# A nanobody interface on Capnocytophaga RecA

The surface this nanobody covers is made of short helical stretches and the loops between them. Methionine, phenylalanine, isoleucine and alanine form a nonpolar patch there, bordered by charged side chains and exposed backbone. The target is the recombinase RecA from Capnocytophaga, and the sequence used may be a single domain of it.

Target sequence: MSFTTQQRKELTALKGIGDVFVTRLEQMGLDSVDKLAEASVDFILSAGAAITKSTCYKNSPQARKAAEEAIYWATEKLKKENVT

Starting nanobody: QVQLQESGGGLVQPGGSLRLSCAASGFTFSTYNMSWVRQAPGEGREWVSTILYGGDIAYYADSVEGRFTIARDNVKNTLYLLMDSLKSDDTAVYYCARAGFSLDPESYKYWGQGTQVTVSS

Predicted structure:
Amino acid sequence: MSFTTQQRKELTALKGIGDVFVTRLEQMGLDSVDKLAEASVDFILSAGAAITKSTCYKNSPQARKAAEEAIYWATEKLKKENVT
Amino acid sequence: QVQLQESGGGLVQPGGSLRLSCAASGFTFSTYNMSWVRQAPGEGREWVSTILYGGDIAYYADSVEGRFTIARDNVKNTLYLLMDSLKSDDTAVYYCARAGFSLDPESYKYWGQGTQVTVSS
């Protein structure tokens, strides 16, 4: 399972989110809008630290903001899809 | 009907080892992250370890890092916890849980009934 081409384009247009970050989300099992909307920031940071093999990743303000932006995008995306 | 059933608990001496198993059914096991959580008598639930759906990425609470190994078999729909160098502080009921996308055990919706691990000093 993975984000569609359009979803990936939308995600990478968000501030602080590049293609590598989206690939990390998919590695965590956050590979659809509904799953990403359920995620906590702390999960994304902890799983990201395991993937990158960096114990300091959890404290990155940049990584935290990127996770917050991705979760917000997914939450808003679900609201739109439920209306349609 | 998500079902999770732990086994493999028991009484062990300090420094000993145990392997816990958790049989999963009622969902597509291979697409979900899985966690072990433990609860010592009179205490809250403590997250122990999570393994991602692919089985290659795992991470642990500081209290068990280096001693415990989480593993999964996506063909047999089974989650494992290999516990080495056990201490009296590891005494608890160990639960298998379907991890959501959170480290807070209070957020997990699907749990097994638990298996008792007792490390006798």

All structures and binding outcomes here are computed, and none is measured. Residues are numbered sequentially along each chain, without an antibody numbering scheme.

In the starting model, the binder's CDR3 sets F101 against target G29, L30, K35, A39 and F43, and the F101 backbone hydrogen bonds to that of target S40. Binder L103 also rests on target F43. In CDR2, L52 meets target M28 and F43, I57 meets target A50 and I51, and Y59 lies along target S46, A47 and A50. In CDR1, N33 hydrogen bonds to the backbone of target M28.

Each step makes one or more binder substitutions in the best design so far and ranks the variant against it. Only an improvement is carried forward.

## The CDR1 edge and CDR3

Step 1 is T31S in CDR1, and there is reason to expect that it makes binding neither stronger nor weaker. Neither threonine nor serine holds a lasting contact with the target here, so the missing methyl group appears to matter little in this design.

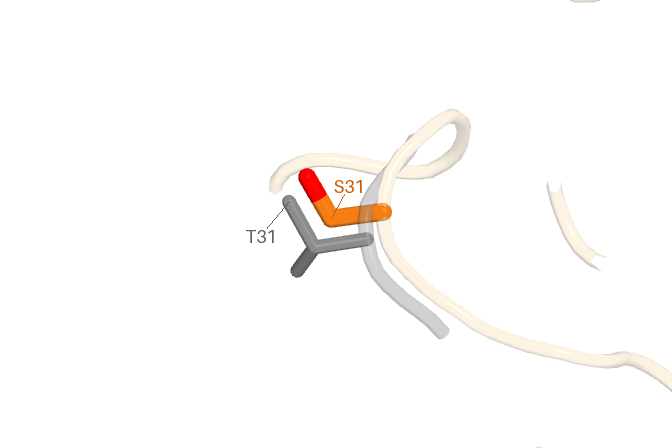
T31S, with the old side chain in gray and the new one in orange; target residues, blue in close-ups, are too distant to appear. Each close-up shows one of several predicted models, with close polar atoms joined by dashes; the text follows the consensus of the predictions, so the two can differ.

When S102I is applied to CDR3 in step 2, predicted binding stays about the same. Serine only grazes target S40 and F43, whereas isoleucine rests against S40, and the backbone of binder L103 gains a hydrogen bond to that same residue. The added contacts bring no clear benefit, and S102 stays.

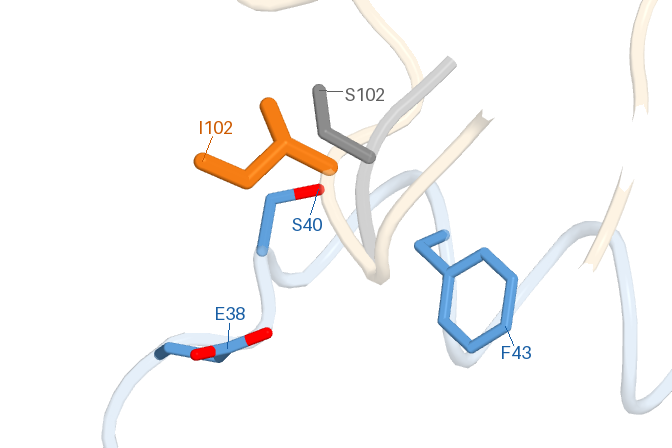
S102I beside target E38, S40 and F43.

As a result of G100F in step 3, predicted affinity falls. This CDR3 glycine lightly touches target F43, and with phenylalanine the binder cannot be placed reliably. A large ring may crowd the loop or change how it presents the neighboring F101.

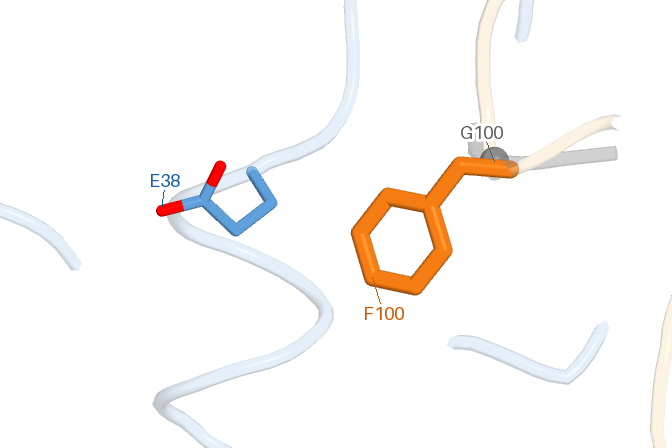
G100F with target E38.

Step 4 combines F29I and T31D in CDR1 with D104K in CDR3, and binding is expected to be much as before. None of these positions steadily touches the target before or after, which may be why the set is tolerated despite its changes in charge.

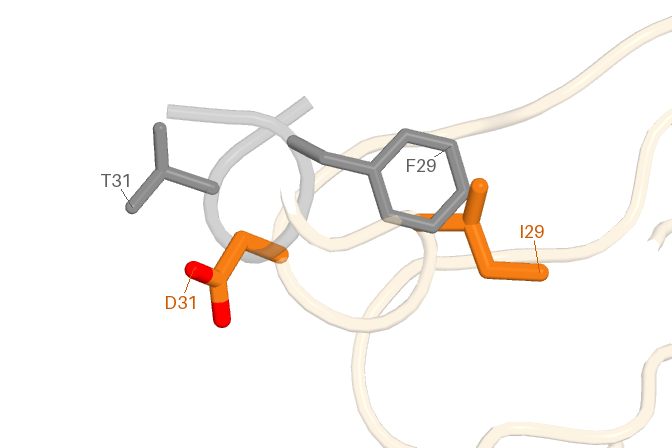
T31D and F29I, with no target residue near enough to show.

## CDR2 and CDR3 around target F43

When L52E, Y59R and F101Y are applied in step 5, modelled binding weakens sharply, and no dependable bound arrangement emerges. The original residues cover much of the nonpolar patch, including target M28, F43 and A47. Burying charges there is probably costly, and the tyrosine hydroxyl may not fit, but the effects cannot be separated.

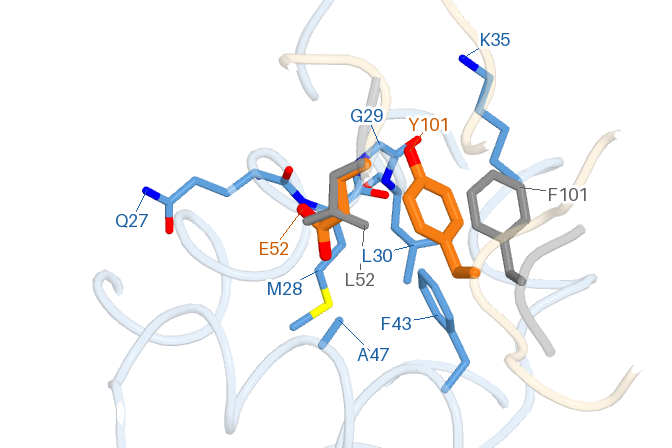
F101Y and L52E overlaid on the earlier design's pose, near target M28, L30, K35 and F43.

With G100S in step 6, predicted affinity rises, and this variant becomes the best design so far. Serine brushes target F43 just as glycine does, while binder L52 loses its contact with F43, so the contacts do not explain the gain. One possibility is that serine restrains the loop without the bulk of phenylalanine.

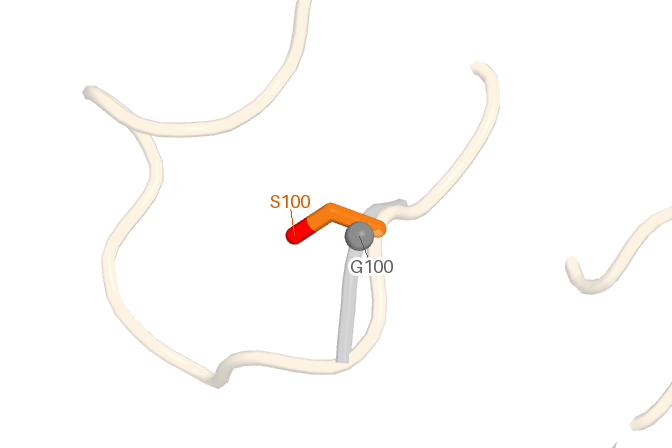
G100S, with no target residue within drawing range.

## CDR2 near target M28 and I51, and CDR3 near target S40

Step 7 combines T31S, L52F and S102Y, and there is reason to expect weaker binding. Binder F52 keeps leucine's contacts with target M28 and I51 and adds A47, Y102 settles against target S40, and the S31 backbone hydrogen bonds to target K35. Binder Y53 gains packing and a hydrogen bond with target D31, and L103 reaches target S46. However, binder I57 leaves target A50, and Y59 leaves target F43 and S46. These losses may outweigh the gains, though no single substitution can be blamed.

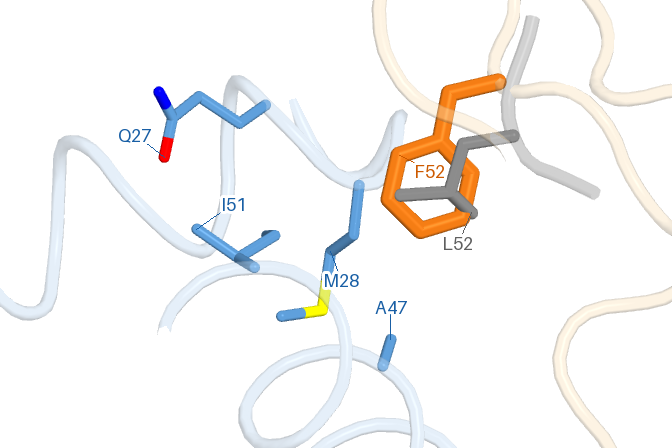
L52F among target Q27, M28, A47 and I51.

When I57L is applied to CDR2 in step 8, binding is predicted to weaken. Isoleucine touches target A50 and I51, while leucine keeps only I51, and binder Y53 again bonds to target D31. The side chains are the same size, so leucine's different branching may suit this helix surface less well.

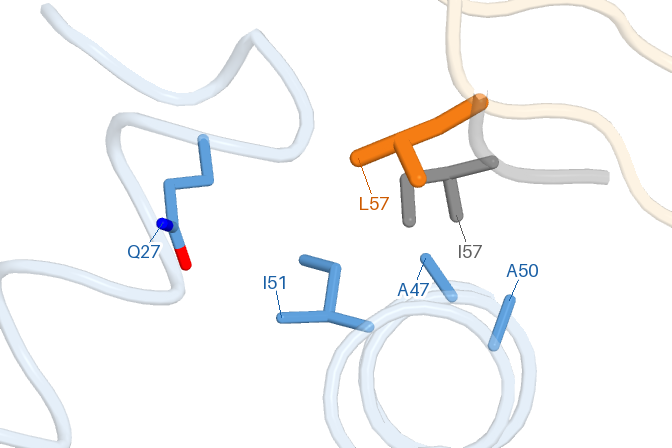
I57L with target Q27, A47, A50 and I51.

As a result of L52F alone in step 9, much of the predicted affinity is lost. Leucine sits against target M28 and I51, but the phenylalanine variant has no trustworthy placement. Since the same ring is accommodated in step 7, its fit seems to depend on other binder residues.

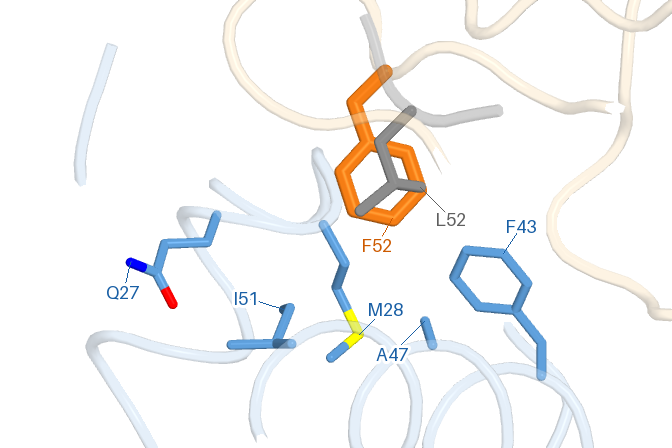
L52F near target M28, F43, A47 and I51.

Step 10 brings together L52V, F101S and L103H, and binding is expected to be far weaker. Beforehand, binder L52 touches target M28 and I51, F101 sits among target G29, L30, K35, A39 and F43, and L103 touches target D42. Afterward the binding position is uncertain. Losing the F101 ring is a plausible cause, although the other substitutions also reduce nonpolar surface.

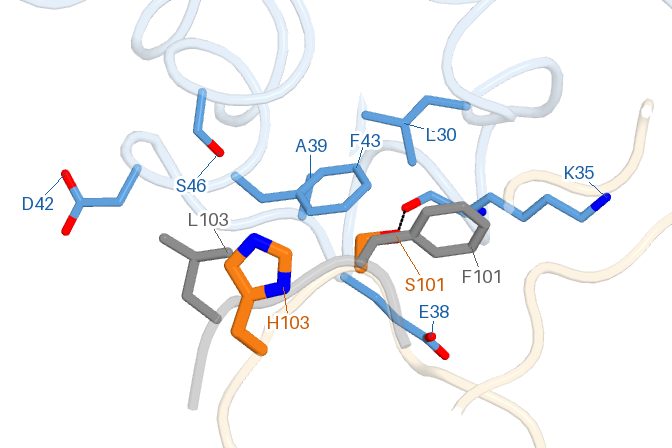
F101S and L103H near target L30, K35, A39, D42 and F43.

When S102Y is applied alone in step 11, computed binding weakens. Tyrosine turns serine's glancing touch on target S40 and F43 into packing against S40, but binder Y59 loses target F43. The larger CDR3 residue may shift the binder at the expense of CDR2. The best design so far still carries only G100S.

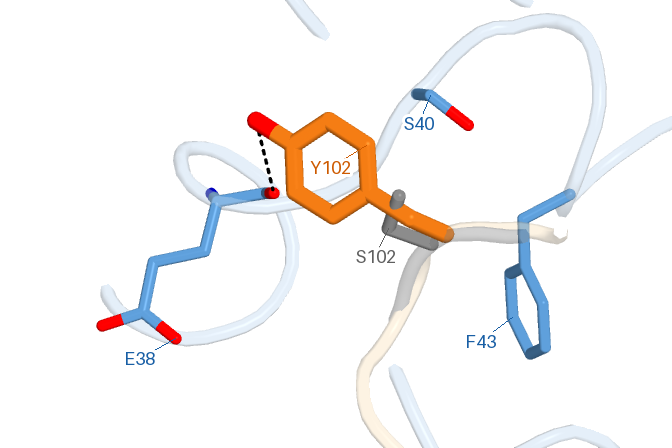
S102Y beside target E38, S40 and F43.

## CDR2 from target E26 to I51, and the CDR3 flank

As a result of L52F, Y53H and S102Y in step 12, predicted affinity is gained, and all three are carried forward. Binder H53 keeps tyrosine's contact with target G29 and adds a hydrogen bond to the backbone of target E26. Binder F52 reaches target A47 as well as M28 and I51, Y102 rests on target S40, and the T31 backbone bonds to target K35. Binder Y59 gives up target F43, S46 and A47. L52F and S102Y are each unfavorable alone, so the substitutions appear to depend on one another.

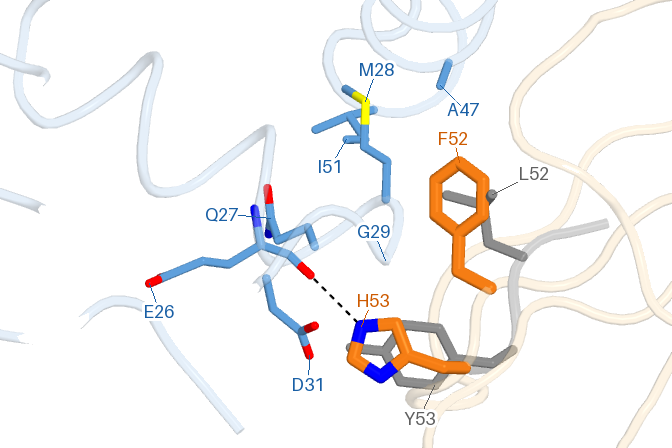
Y53H and L52F with target E26, M28, G29, A47 and I51.

Step 13 is I57S, and there is reason to expect little change in binding. Serine keeps only a faint version of isoleucine's contact with target I51, while binder F52 extends to target A50. The ring may make up for the lost nonpolar surface. I57 is retained.

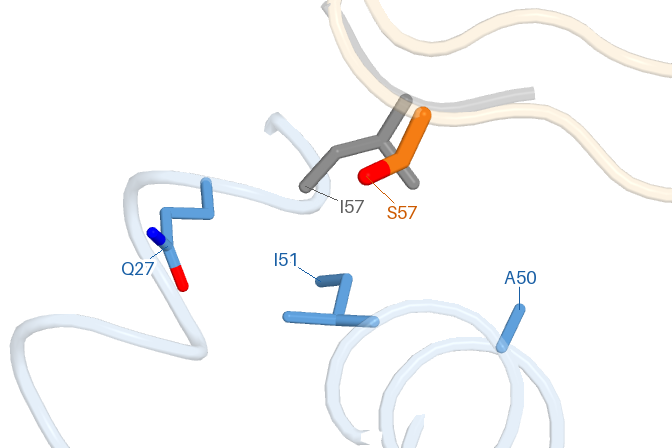
I57S near target Q27, A50 and I51.

When H53Y restores tyrosine in step 14, modelled binding weakens greatly. Both residues lie against target G29 and hydrogen bond to the backbone of target E26, so the contacts leave the drop unexplained. The smaller histidine ring may fit better next to binder F52. Whatever the cause, this comparison isolates H53 as important to the step 12 combination.

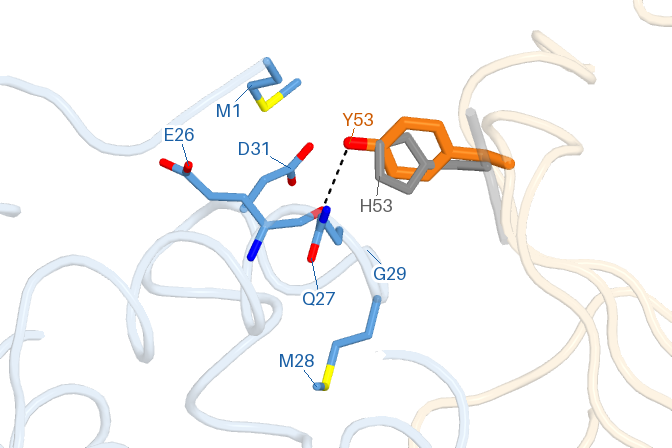
H53Y with target E26, Q27, M28, G29 and D31.

With Y102S in step 15, predicted affinity declines. Packing against target S40 gives way to a light touch on S40 and F43. Tyrosine is thus favored alongside binder F52 and H53, although it is disfavored in step 11. Perhaps its packing pays off once binder Y59 has already left target F43.

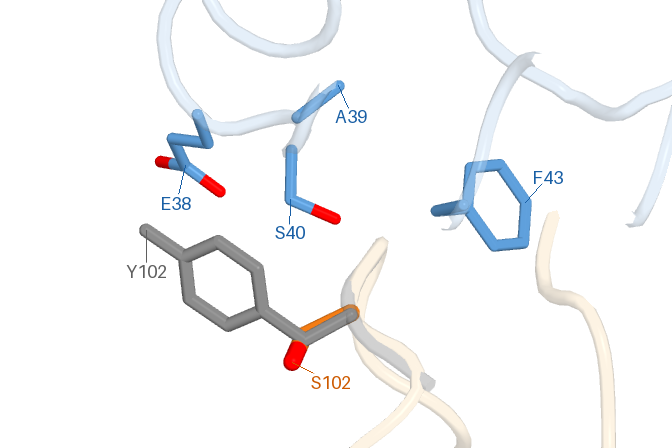
Y102S beside target E38, A39, S40 and F43.

Step 16 combines H53P, I57V and Y102S, and weaker binding is expected. Binder P53 still touches target G29 but lacks the hydrogen bond to target E26, as proline has no donor. Binder V57 contacts target A50 as well as I51, while S102 only skims target S40 and F43. Y102S is unfavorable by itself, so the decline cannot be assigned to proline or valine.

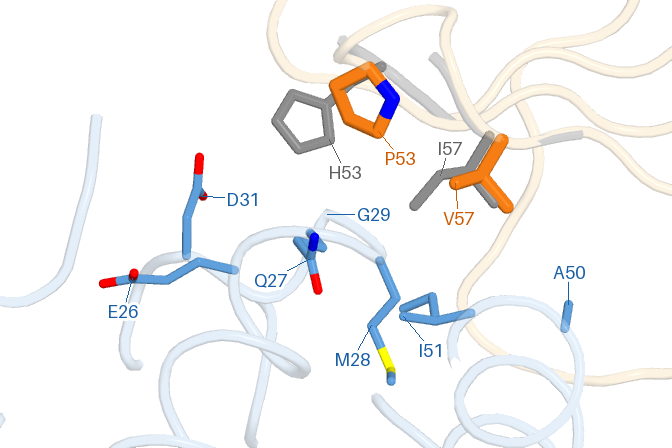
H53P and I57V near target E26, G29, A50 and I51.

## CDR1 at target K35 and CDR2 at target M28

When T31S is applied in step 17, binding is predicted to strengthen, and the substitution is carried forward. Threonine and serine make the same backbone hydrogen bond to target K35, so no new contact accounts for this. Unlike in step 1, position 31 now engages the target, and removing the methyl group may ease that approach.

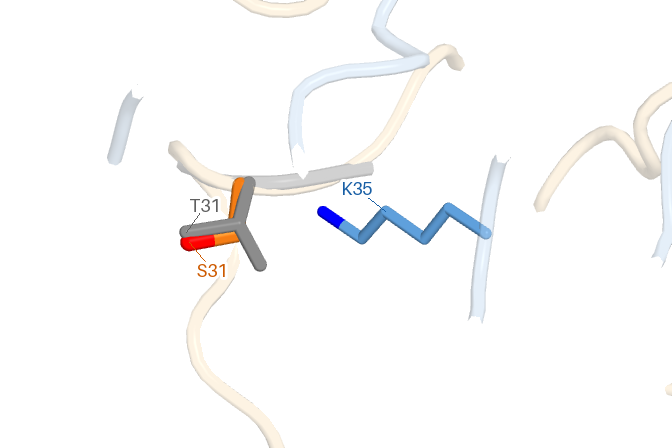
T31S beside target K35.

As a result of F52M in step 18, predicted affinity drops. Methionine touches target M28, A47 and I51 just as phenylalanine does, and binder L103 gains target S46. In this setting, a rigid ring may fill the nonpolar site better than a flexible chain.

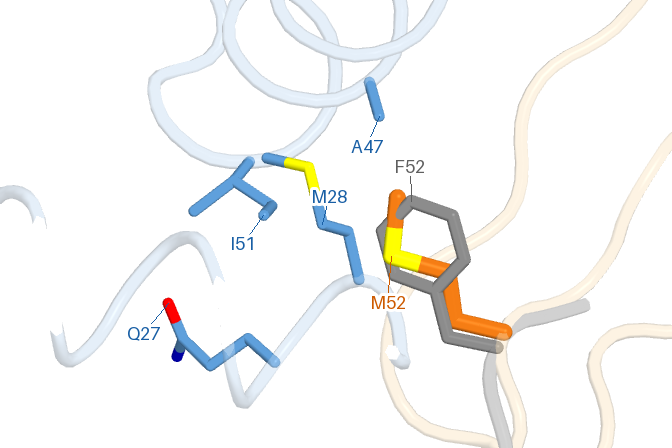
F52M among target Q27, M28, A47 and I51.

Step 19 combines F29I, F52L and H53Y, and there is reason to expect much weaker binding. Binder position 29 still has no stable target contact, and L52 keeps target M28, A47 and I51. Binder Y53 stays on target G29 but bonds to target D31 in place of E26, and S31 loses its bond to target K35. The result agrees with the large cost of H53Y alone, though the other substitutions may contribute.

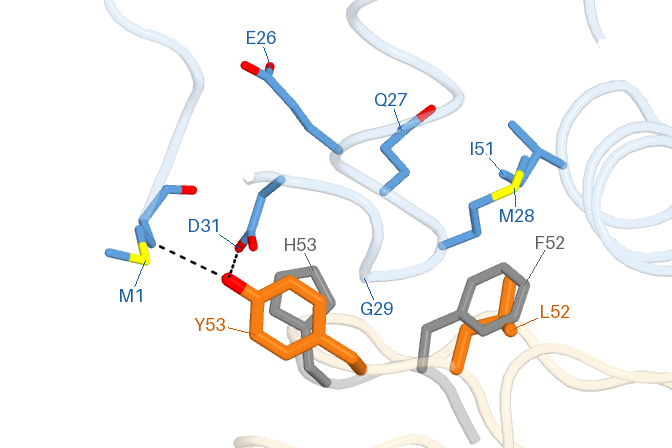
H53Y and F52L with target E26, M28, G29, D31 and I51.

## The whole interface

The best design overall comes from step 17 and carries T31S, L52F, Y53H, G100S and S102Y. Its predicted binding ranks far above that of the start, and its interface is modelled with moderate confidence.

Final nanobody: QVQLQESGGGLVQPGGSLRLSCAASGFTFSSYNMSWVRQAPGEGREWVSTIFHGGDIAYYADSVEGRFTIARDNVKNTLYLLMDSLKSDDTAVYYCARASFYLDPESYKYWGQGTQVTVSS

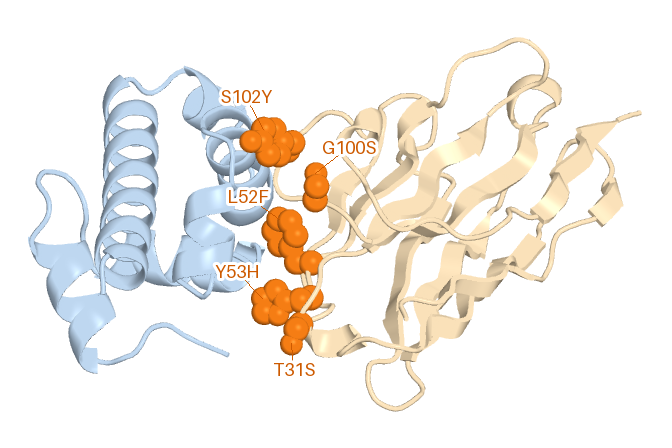
The final complex, with the target in pale blue, the binder in pale orange and side chains that differ from the start as orange spheres.

The predictions favor aromatic cover for the target's nonpolar patch. Binder F101 sits among target G29, L30, K35, A39 and F43, though its importance is inferred from contacts and combined substitutions. Binder F52 covers target M28, A47 and I51, and is favored in company with H53 and Y102. Histidine is strongly preferred to tyrosine at binder position 53 in that setting, and tyrosine to serine at 102, against target S40. Binder Y32, Y59 and L103 complete the packing on target K35, A50, and D42 with F43, respectively.

Around this core, the favored design uses hydrogen bonds involving backbone: binder S31 to target K35, N33 to target M28, H53 to target E26 and F101 to target S40. Serine suits binder position 100, and also position 31 once it engages the target. Position 57 tolerates serine in place of isoleucine in the F52 design.

The predictions disfavor phenylalanine at binder position 100, leucine at 57, methionine in place of F52, and either L52F or S102Y without its partners. They also weigh heavily against combinations that put charge on the nonpolar patch or remove the F101 ring.